# Shaping a nanobody around a carrier domain's serine

One serine stands out on our target, a carrier domain-containing protein from Actinomadura. It sits in an Asp-Ser-Leu motif, where carrier domains typically receive their phosphopantetheine arm.

Target sequence: MSNAELGTADEFLTEMEDIYADLKQVRRSIRLGDVIAKDLGVDSLDALEMLVVLENTYGVTLVGNPQVAAVETVGDLHTLLGALTGARA

Starting binder, a 123-residue nanobody: QVQLVESGGGLVQAGGSLRLSCAASESISSFAAMGWFRQAPGPEREFVATIVIRSGRTYYRNSVKGRFTISRDNAKNTVYLQMNNMKPEDTAVYYCAAFSPGENALNLLPDYWGQGTQVTVSS

Co-folded model of the target and the binder:
């Protein structure tokens, strides 16, 4: 599989809703301001799975990347992915 | 003080197989997950595979899916990486790592690392 290009914020939110549905077995709307741990209820094992999915989708390093520690919101994650995919060009 | 010791690295021809082992000095049941990372020449270690210790669920970097298999043996406190159909791109130092994630869900830095074992795939 080839690496995807990061989409707009709206496209990313749709992707996150699909990932969340697989993680939690329910669908919900997700917003850039949602705090991943608190508002979405993502625990550490959920986060591992989520980061692996995103890492595989975009061809970037997230698991074990110290920059991920600064991510709180879905918008923060989109911003980090933008920086990481831009650096790979 | 947990120690992780990798073994099984070496030289292999493209298309060949190697099996890496990571022996932990304590019970691996105390970790949430263990995994393998690798570093080619360059500054970054990349994720290869993880296993959730309690459930046995596994996750892989796409470039190794179907070729590499992570497994565990709780009785031996050991995690394995079976690497089949190896490619020159798999050449790297391979590191075993263990995670004990805290309350910050996104802080997925491993708590412990092994010393690394060199894997070289000749074309």
């Amino acid at each position: 599989m080839s690496n995807a290009e990061l989409g707009t914020a709206d496209e990313f939110l749709t992707e996150m809703e699909d990932i969340y549905a697989d993680l939690k077995q329910v669908r919900r709307s997700i917003r850039l301001g949602d705090v991943i741990a608190k508002d979405l209820g993502v625990d550490s094992l959920d986060a591992l799975e989520m980061l692996v999915v995103l890492e595989n989708t975009y061809g970037v390093t997230l698991v074990g990347n110290p920059q991920v520690a600064a991510v709180e919101t879905v918008g923060d994650l989109h911003t980090l992915l933008g920086a990481l995919t831009g650096a790979r060009a | 003080q947990v120690q992780l010791v990798e073994s099984g690295g070496g030289l292999v021809q493209a298309g060949g197989s190697l099996r890496l082992s990571c022996a932990a000095s304590e019970s691996i049941s105390s970790f949430a997950a263990m995994g393998w990372f690798r570093q080619a020449p360059g500054p970054e270690r990349e994720f290869v595979a993880t296993i959730v210790i309690r459930s046995g669920r596994t996750y892989y970097r796409n470039s190794v899916k179907g070729r590499f298999t992570i497994s565990r043996d709780n009785a031996k406190n050991t995690v394995y990486l079976q690497m089949n159909n190896m490619k020159p791109e798999d050449t790297a130092v391979y590191y075993c790592a263990a995670f004990s994630p805290g309350e910050n869900a996104l802080n997925l830095l491993p708590d412990y690392w092994g010393q690394g074992t060199q894997v070289t795939v000749s074309s």

Every structure and binding outcome here is computed, not measured. A script picks the swaps and applies them to the best design so far, called the parent sequence. Numbering runs sequentially along each chain, without an antibody scheme.

## Design 1: R54E, R57S

Suppose someone swaps R54E and R57S into CDR2. Is that an upgrade for binding?

Prediction: No, more of a wash, so the parent sequence stays. Binder Arg57 forms a salt bridge with target Glu49 that serine loses, apparently at little cost. Binder position 54 has no lasting contact with either charge.

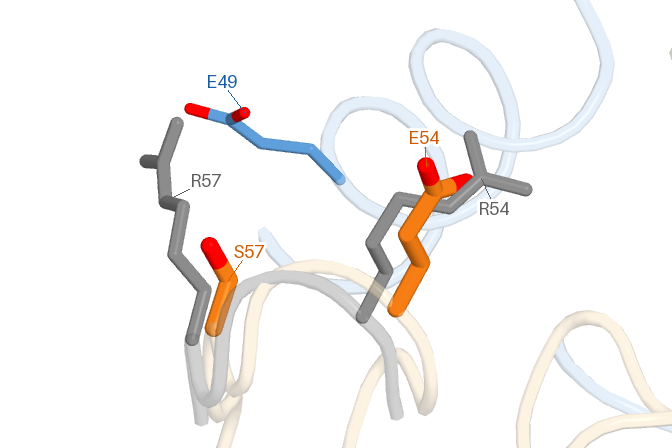
R57S and R54E, with old side chains gray, new ones orange and target Glu49 blue. These views use one predicted model apiece and draw its polar contacts as dashes; the description keeps to bonds found in a majority of the models.

## Design 2: T50D, G102F, L108Q

If we introduce T50D in CDR2, with G102F and L108Q in CDR3, does binding go down?

Prediction: Yes, it drops. Binder Phe102 rests against target Ser44, replacing glycine's backbone hydrogen bond. Binder Gln108 keeps leucine's contacts with target Ala47, Leu48 and Leu51 and adds hydrogen bonds, while binder Asp50 still meets Leu48. Polar groups plausibly suit this greasy patch poorly, though no swap is isolated.

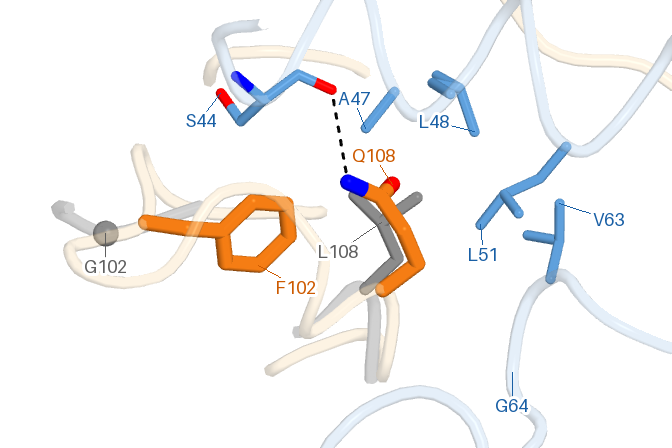
L108Q and G102F near target Ser44, Ala47, Leu48 and Leu51.

## Design 3: L109N

Is it true that L109N in CDR3 leaves binding unaffected?

Prediction: Yes, essentially unaffected. Leucine touches target Gly64 and Pro66. Asparagine keeps only Pro66, while binder Leu108 gains a backbone hydrogen bond to Gly64. A large hydrophobic side chain seems optional here.

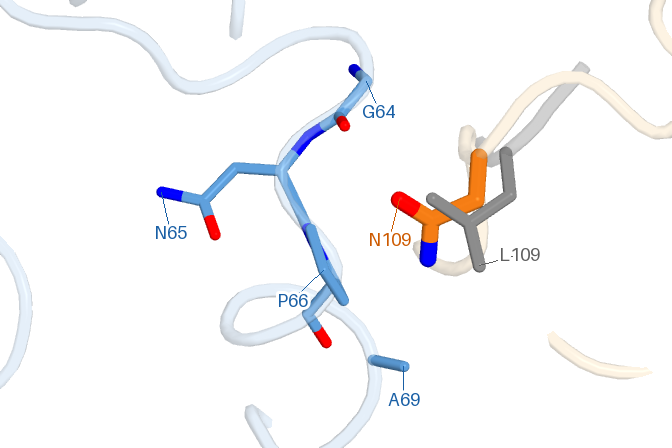
L109N beside target Gly64, Asn65, Pro66 and Ala69.

## Design 4: Y59V, P110D

If Y59V in CDR2 and P110D in CDR3 are the only changes, does binding remain the same?

Prediction: No, it decreases sharply. In the parent sequence, Tyr59 lies against target Glu49 and Val52 and hydrogen-bonds to Glu49, while binder Pro110 has no stable contact. The variant cannot be placed reliably on the target, so blaming the lost ring is only a guess.

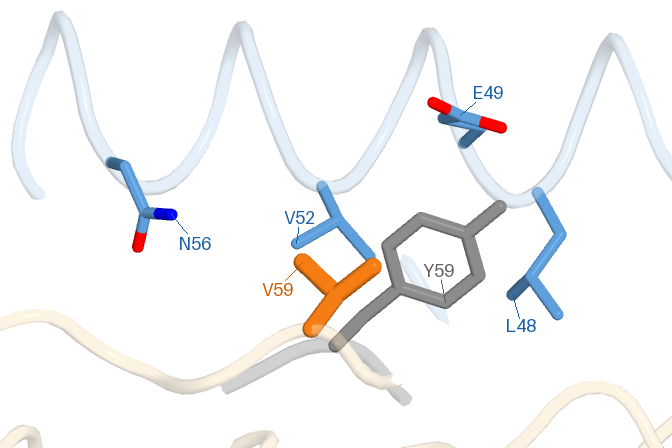
Y59V with target Leu48, Glu49, Val52 and Asn56.

## Design 5: Y59F

Suppose we try Y59F alone. Is that an upgrade?

Prediction: No, it's a wash. Phenylalanine gives up the hydrogen bond to target Glu49 but still covers that residue and target Val52. The hydroxyl therefore appears dispensable when the ring remains.

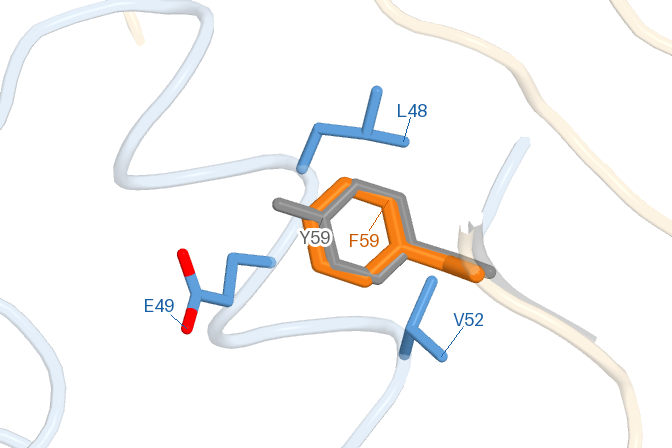
Y59F beside target Leu48, Glu49 and Val52.

## Design 6: V52A

So if we introduce V52A in the binder's CDR2, does binding go down?

Prediction: No, it holds steady. Alanine reaches target Leu45 as valine does, suggesting that a small nonpolar group suffices. Binder Leu108 again gains its backbone bond to target Gly64.

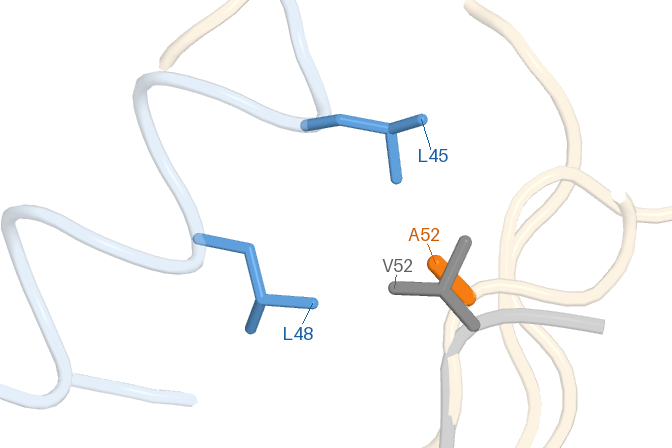
The binder's V52A near target Leu45 and Leu48.

## Design 7: N104M

Does N104M in CDR3 leave binding unaffected?

Prediction: Yes, essentially, and the starting binder remains the parent sequence. Asparagine only grazes target Ser44 and Ala69, and methionine only grazes target Asp43 and Ser44. Neither seems engaged enough to matter here.

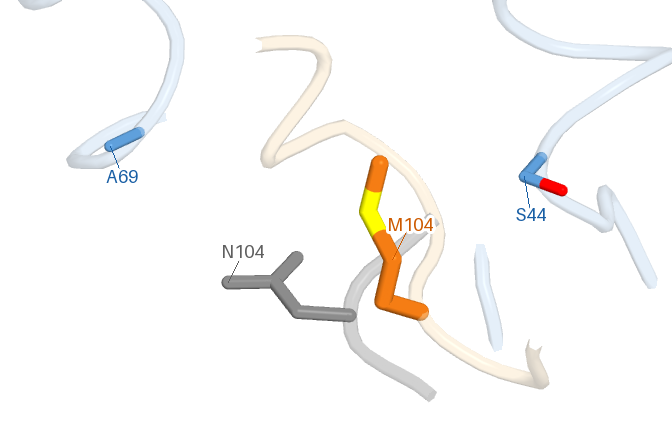
N104M with target Ser44 and Ala69.

## Design 8: A105P, L109V

With A105P and L109V in CDR3 as the only differences, does binding remain the same?

Prediction: No, it increases, and this becomes the parent sequence. Binder Pro105 extends alanine's contact with target Asp43 to Ala37 and Ser44. Binder Val109 keeps target Pro66 but releases Gly64. Binder Asn104 and Leu108 gain hydrogen bonds to the target backbone at Ala69 and Gly64, respectively. Proline may stiffen the loop in a useful shape, but the swaps share the credit.

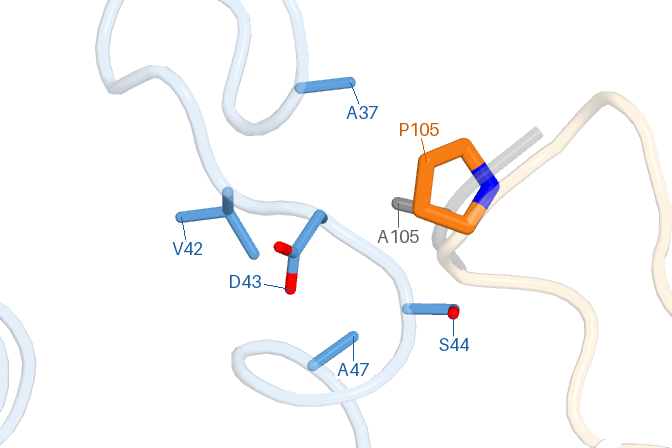
A105P near target Ala37, Asp43 and Ser44.

## Design 9: N104M, P105I

Suppose someone swaps N104M and P105I into CDR3. Is that an upgrade?

Prediction: No, a downgrade. Methionine loses asparagine's hydrogen bond to the backbone of target Ala69. Isoleucine keeps proline's contacts and adds target Val42, but lacks its backbone restraint. Either loss could outweigh the extra packing.

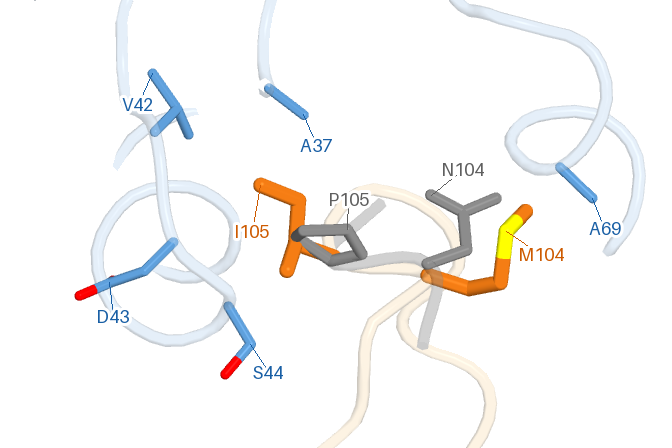
P105I and N104M with target Ala37, Val42, Asp43, Ser44 and Ala69.

## Design 10: N107D

If we introduce N107D in CDR3, does binding go down?

Prediction: No, it goes up, and the swap carries forward. Both side chains rest against target Ala69, so the contacts don't explain the gain. Their similar shapes suggest that the new negative charge matters.

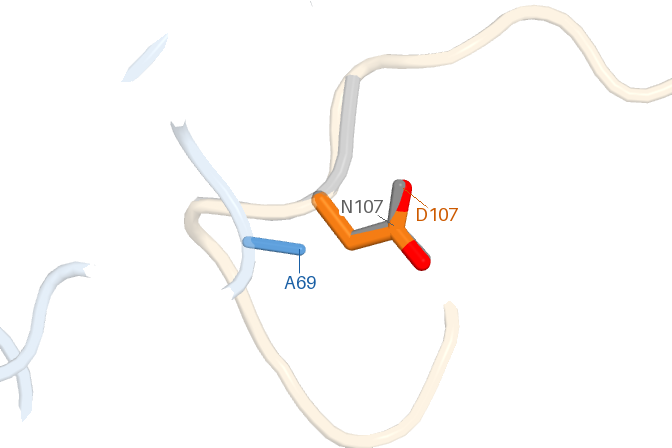
N107D beside target Ala69.

## Design 11: A32F, I53M, G102S

Is it true that A32F in CDR1, I53M in CDR2 and G102S in CDR3 leave binding unaffected?

Prediction: No, binding rises, and all three join the parent sequence. Binder Phe32 reaches target Ser44 and Leu45, where alanine makes no lasting contact. Binder Met53 stays off the interface, Ser102 just brushes target Ser44, and binder Pro105 loses its contact with that serine. The ring covering nonpolar surface is a likely, though unproven, cause.

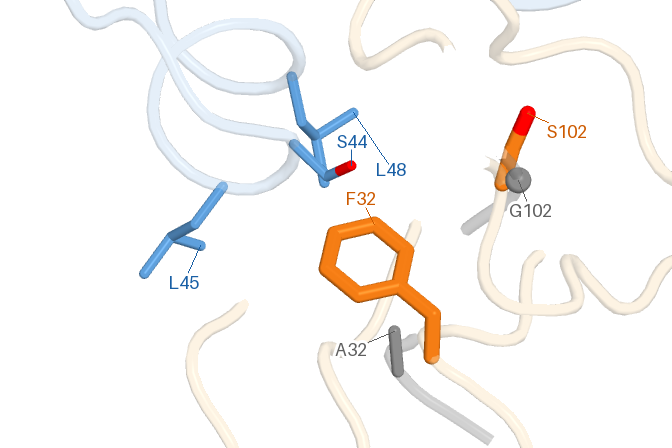
A32F and G102S near target Ser44, Leu45 and Leu48.

## Design 12: R54K

If R54K in CDR2 is the only difference, does binding remain the same?

Prediction: Yes, about the same, so arginine stays. The swap preserves the positive charge, and neither side chain settles against the target.

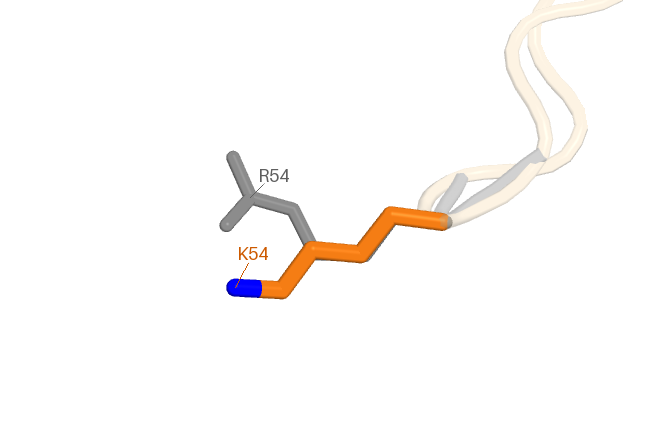
R54K, with no target residue close enough to draw.

## Design 13: F32V, V52R, F99E

Suppose we make F32V in CDR1, V52R in CDR2 and F99E in CDR3. Is that an upgrade?

Prediction: No, a large downgrade. Binder Val32 loses target Leu45 and only skims Ser44. Binder Arg52 hydrogen-bonds to that serine but brings a charged side chain beside Leu45. Binder Glu99 loses a faint contact with target Val63, and nearby contacts rearrange. Lost aromatic packing and awkward charges could both contribute.

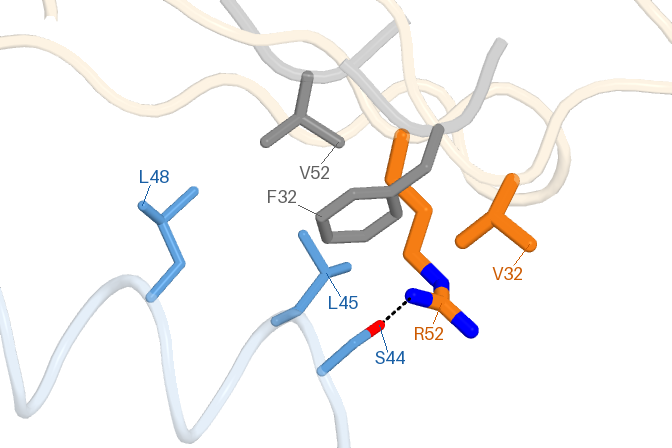
V52R and F32V with target Ser44, Leu45 and Leu48.

## Design 14: F32M, L106I, D107S

So if we introduce F32M in CDR1, with L106I and D107S in CDR3, does binding go down?

Prediction: Yes, it drops. Binder Met32 still meets target Ser44 and Leu45, and binder Ser107 still meets target Ala69. Binder Ile106 keeps target Ile36 and Val71 and adds Val68. These contacts offer no clear explanation, though losing the charge gained in design 10 is a suspect.

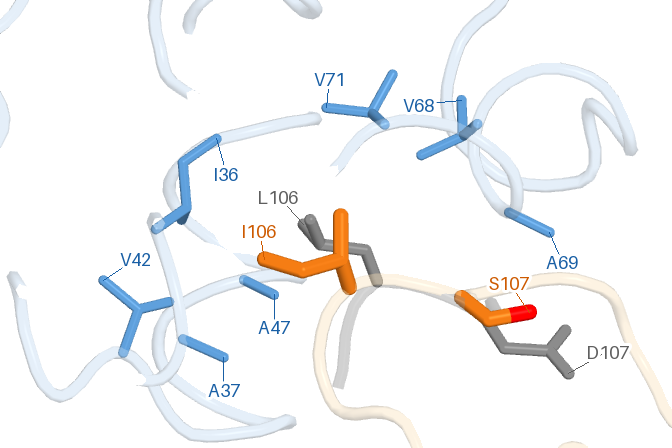
L106I and D107S near target Ile36, Val68, Ala69 and Val71.

## Design 15: V52F, P105Y, L106I

Do V52F in CDR2, plus P105Y and L106I in CDR3, leave binding unaffected?

Prediction: No, it drops steeply. In the parent sequence, Val52 meets target Leu45, Pro105 meets target Ala37 and Asp43, and Leu106 meets target Ile36 and Val71. The new rings may crowd these spots, but there is no trustworthy bound arrangement to inspect.

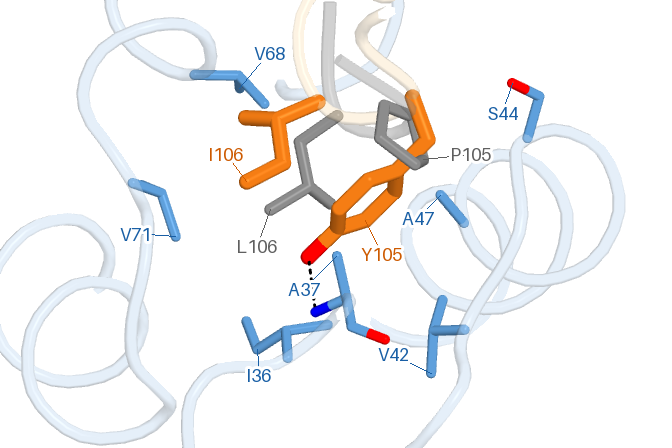
P105Y and L106I with target Ile36, Ala37, Ser44 and Val71.

## Design 16: F99I

With F99I in CDR3 as the only change, does binding remain the same?

Prediction: No, it increases, giving a new parent sequence. Isoleucine loses phenylalanine's glancing contact with target Val63. Binder Leu108 also loses target Leu51 and its backbone bond to target Gly64. The contacts don't account for this improvement.

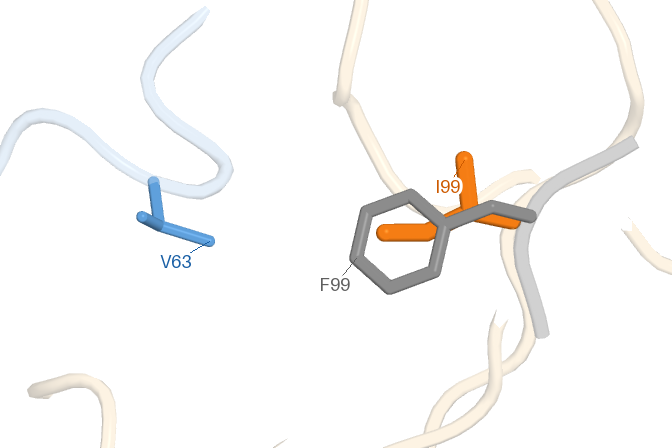
F99I with target Val63.

## Design 17: I99M, L108F

Suppose someone swaps I99M and L108F into CDR3. Is that an upgrade?

Prediction: No, a downgrade. Binder Phe108 keeps target Ala47 and Leu48, adds Ser44 and Leu51, and restores the Gly64 backbone bond. Binder Met99 brushes target Val63. The ring may strain the fit despite these extra contacts, or giving up isoleucine may be the cost.

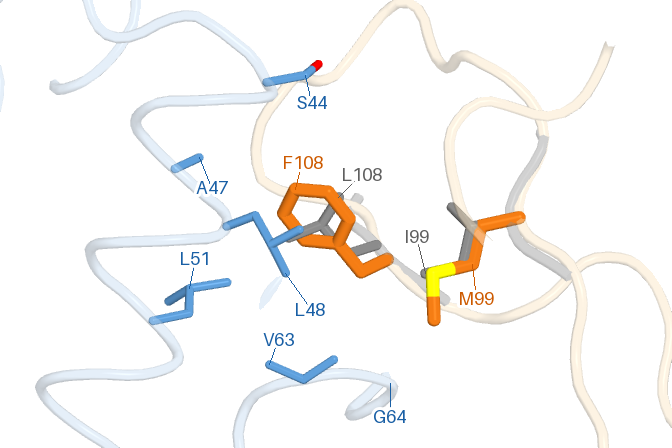
L108F and I99M near target Ala47, Leu48, Leu51 and Val63.

## Design 18: V52D, P105S, L106F

If we introduce V52D in CDR2, with P105S and L106F in CDR3, does binding go down?

Prediction: Yes, it falls. Binder Asp52 puts a charge against target Leu45. Binder Ser105 loses target Ala37 but hydrogen-bonds to the backbone of target Val42. Binder Phe106 keeps target Ile36 and trades Val71 for Ala47, Met50, Leu51 and Val68, while its loop neighbours lose contacts. Charge burial or a shifted loop could be responsible.

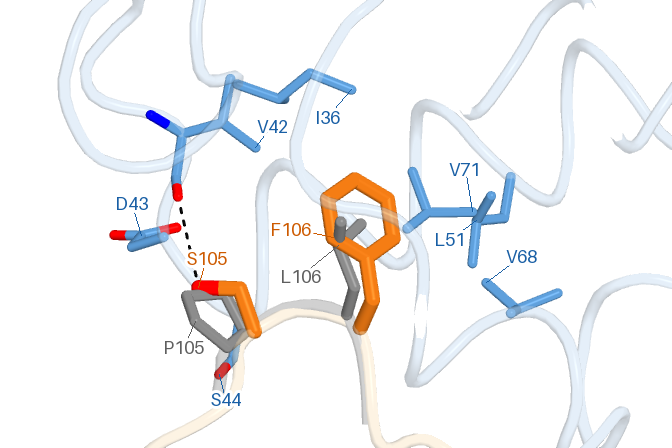
L106F and P105S with target Ile36, Val42, Leu51, Val68 and Val71.

## Design 19: P105D

Is it true that P105D in CDR3 leaves binding unaffected?

Prediction: No, binding drops, so proline stays. Aspartate gains hydrogen bonds to target Ser44, but loses target Ala37 and sits against the like-charged target Asp43. Repulsion and a looser loop may outweigh the new bonds.

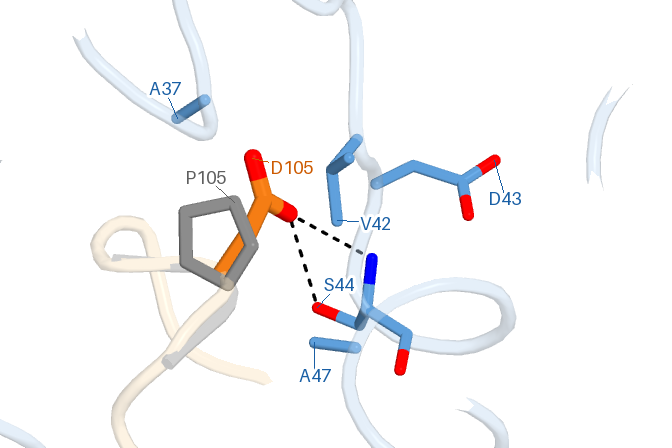
P105D near target Ala37, Asp43 and Ser44.

## What this target wants

The overall best is design 16, carrying A32F, I53M, F99I, G102S, A105P, N107D and L109V. Its interface is confidently modelled, and its predicted binding is far better than the starting binder's.

Final sequence: QVQLVESGGGLVQAGGSLRLSCAASESISSFFAMGWFRQAPGPEREFVATIVMRSGRTYYRNSVKGRFTISRDNAKNTVYLQMNNMKPEDTAVYYCAAISPSENPLDLVPDYWGQGTQVTVSS

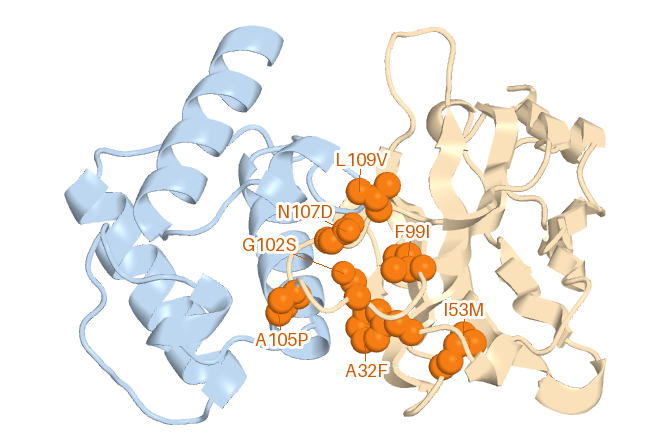
The final complex, with the target pale blue, the binder pale orange and side chains that differ from the start as orange spheres.

Around the target's serine, the predictions favor nonpolar cover: binder Phe32 over target Ser44 and Leu45, valine or alanine at binder position 52, and binder Pro105 against target Ala37 and Asp43. Further along CDR3, they favor keeping Leu106 against target Ile36 and Val71, and Leu108 against target Ala47 and Leu48. Binder Asn104 bonds to the backbone of target Ala69, and binder Val109 meets target Pro66. Much of this rests on combined swaps, whereas binder Asp107 and Ile99 each help alone, for reasons the contacts leave open.

Elsewhere, either tyrosine or phenylalanine serves at binder position 59. The framework also takes part, though no swap tests it: binder Phe37 and Phe47 cover target Val63, binder Arg61 pairs with target Glu55, and binder Tyr60 and Asn62 hydrogen-bond to target Asn56.

The predictions lean against charged or bulky residues at binder position 52, polar groups on the target's Leu48 patch, phenylalanine in place of binder Leu106 or Leu108, and replacing binder Pro105, even when those changes add contacts.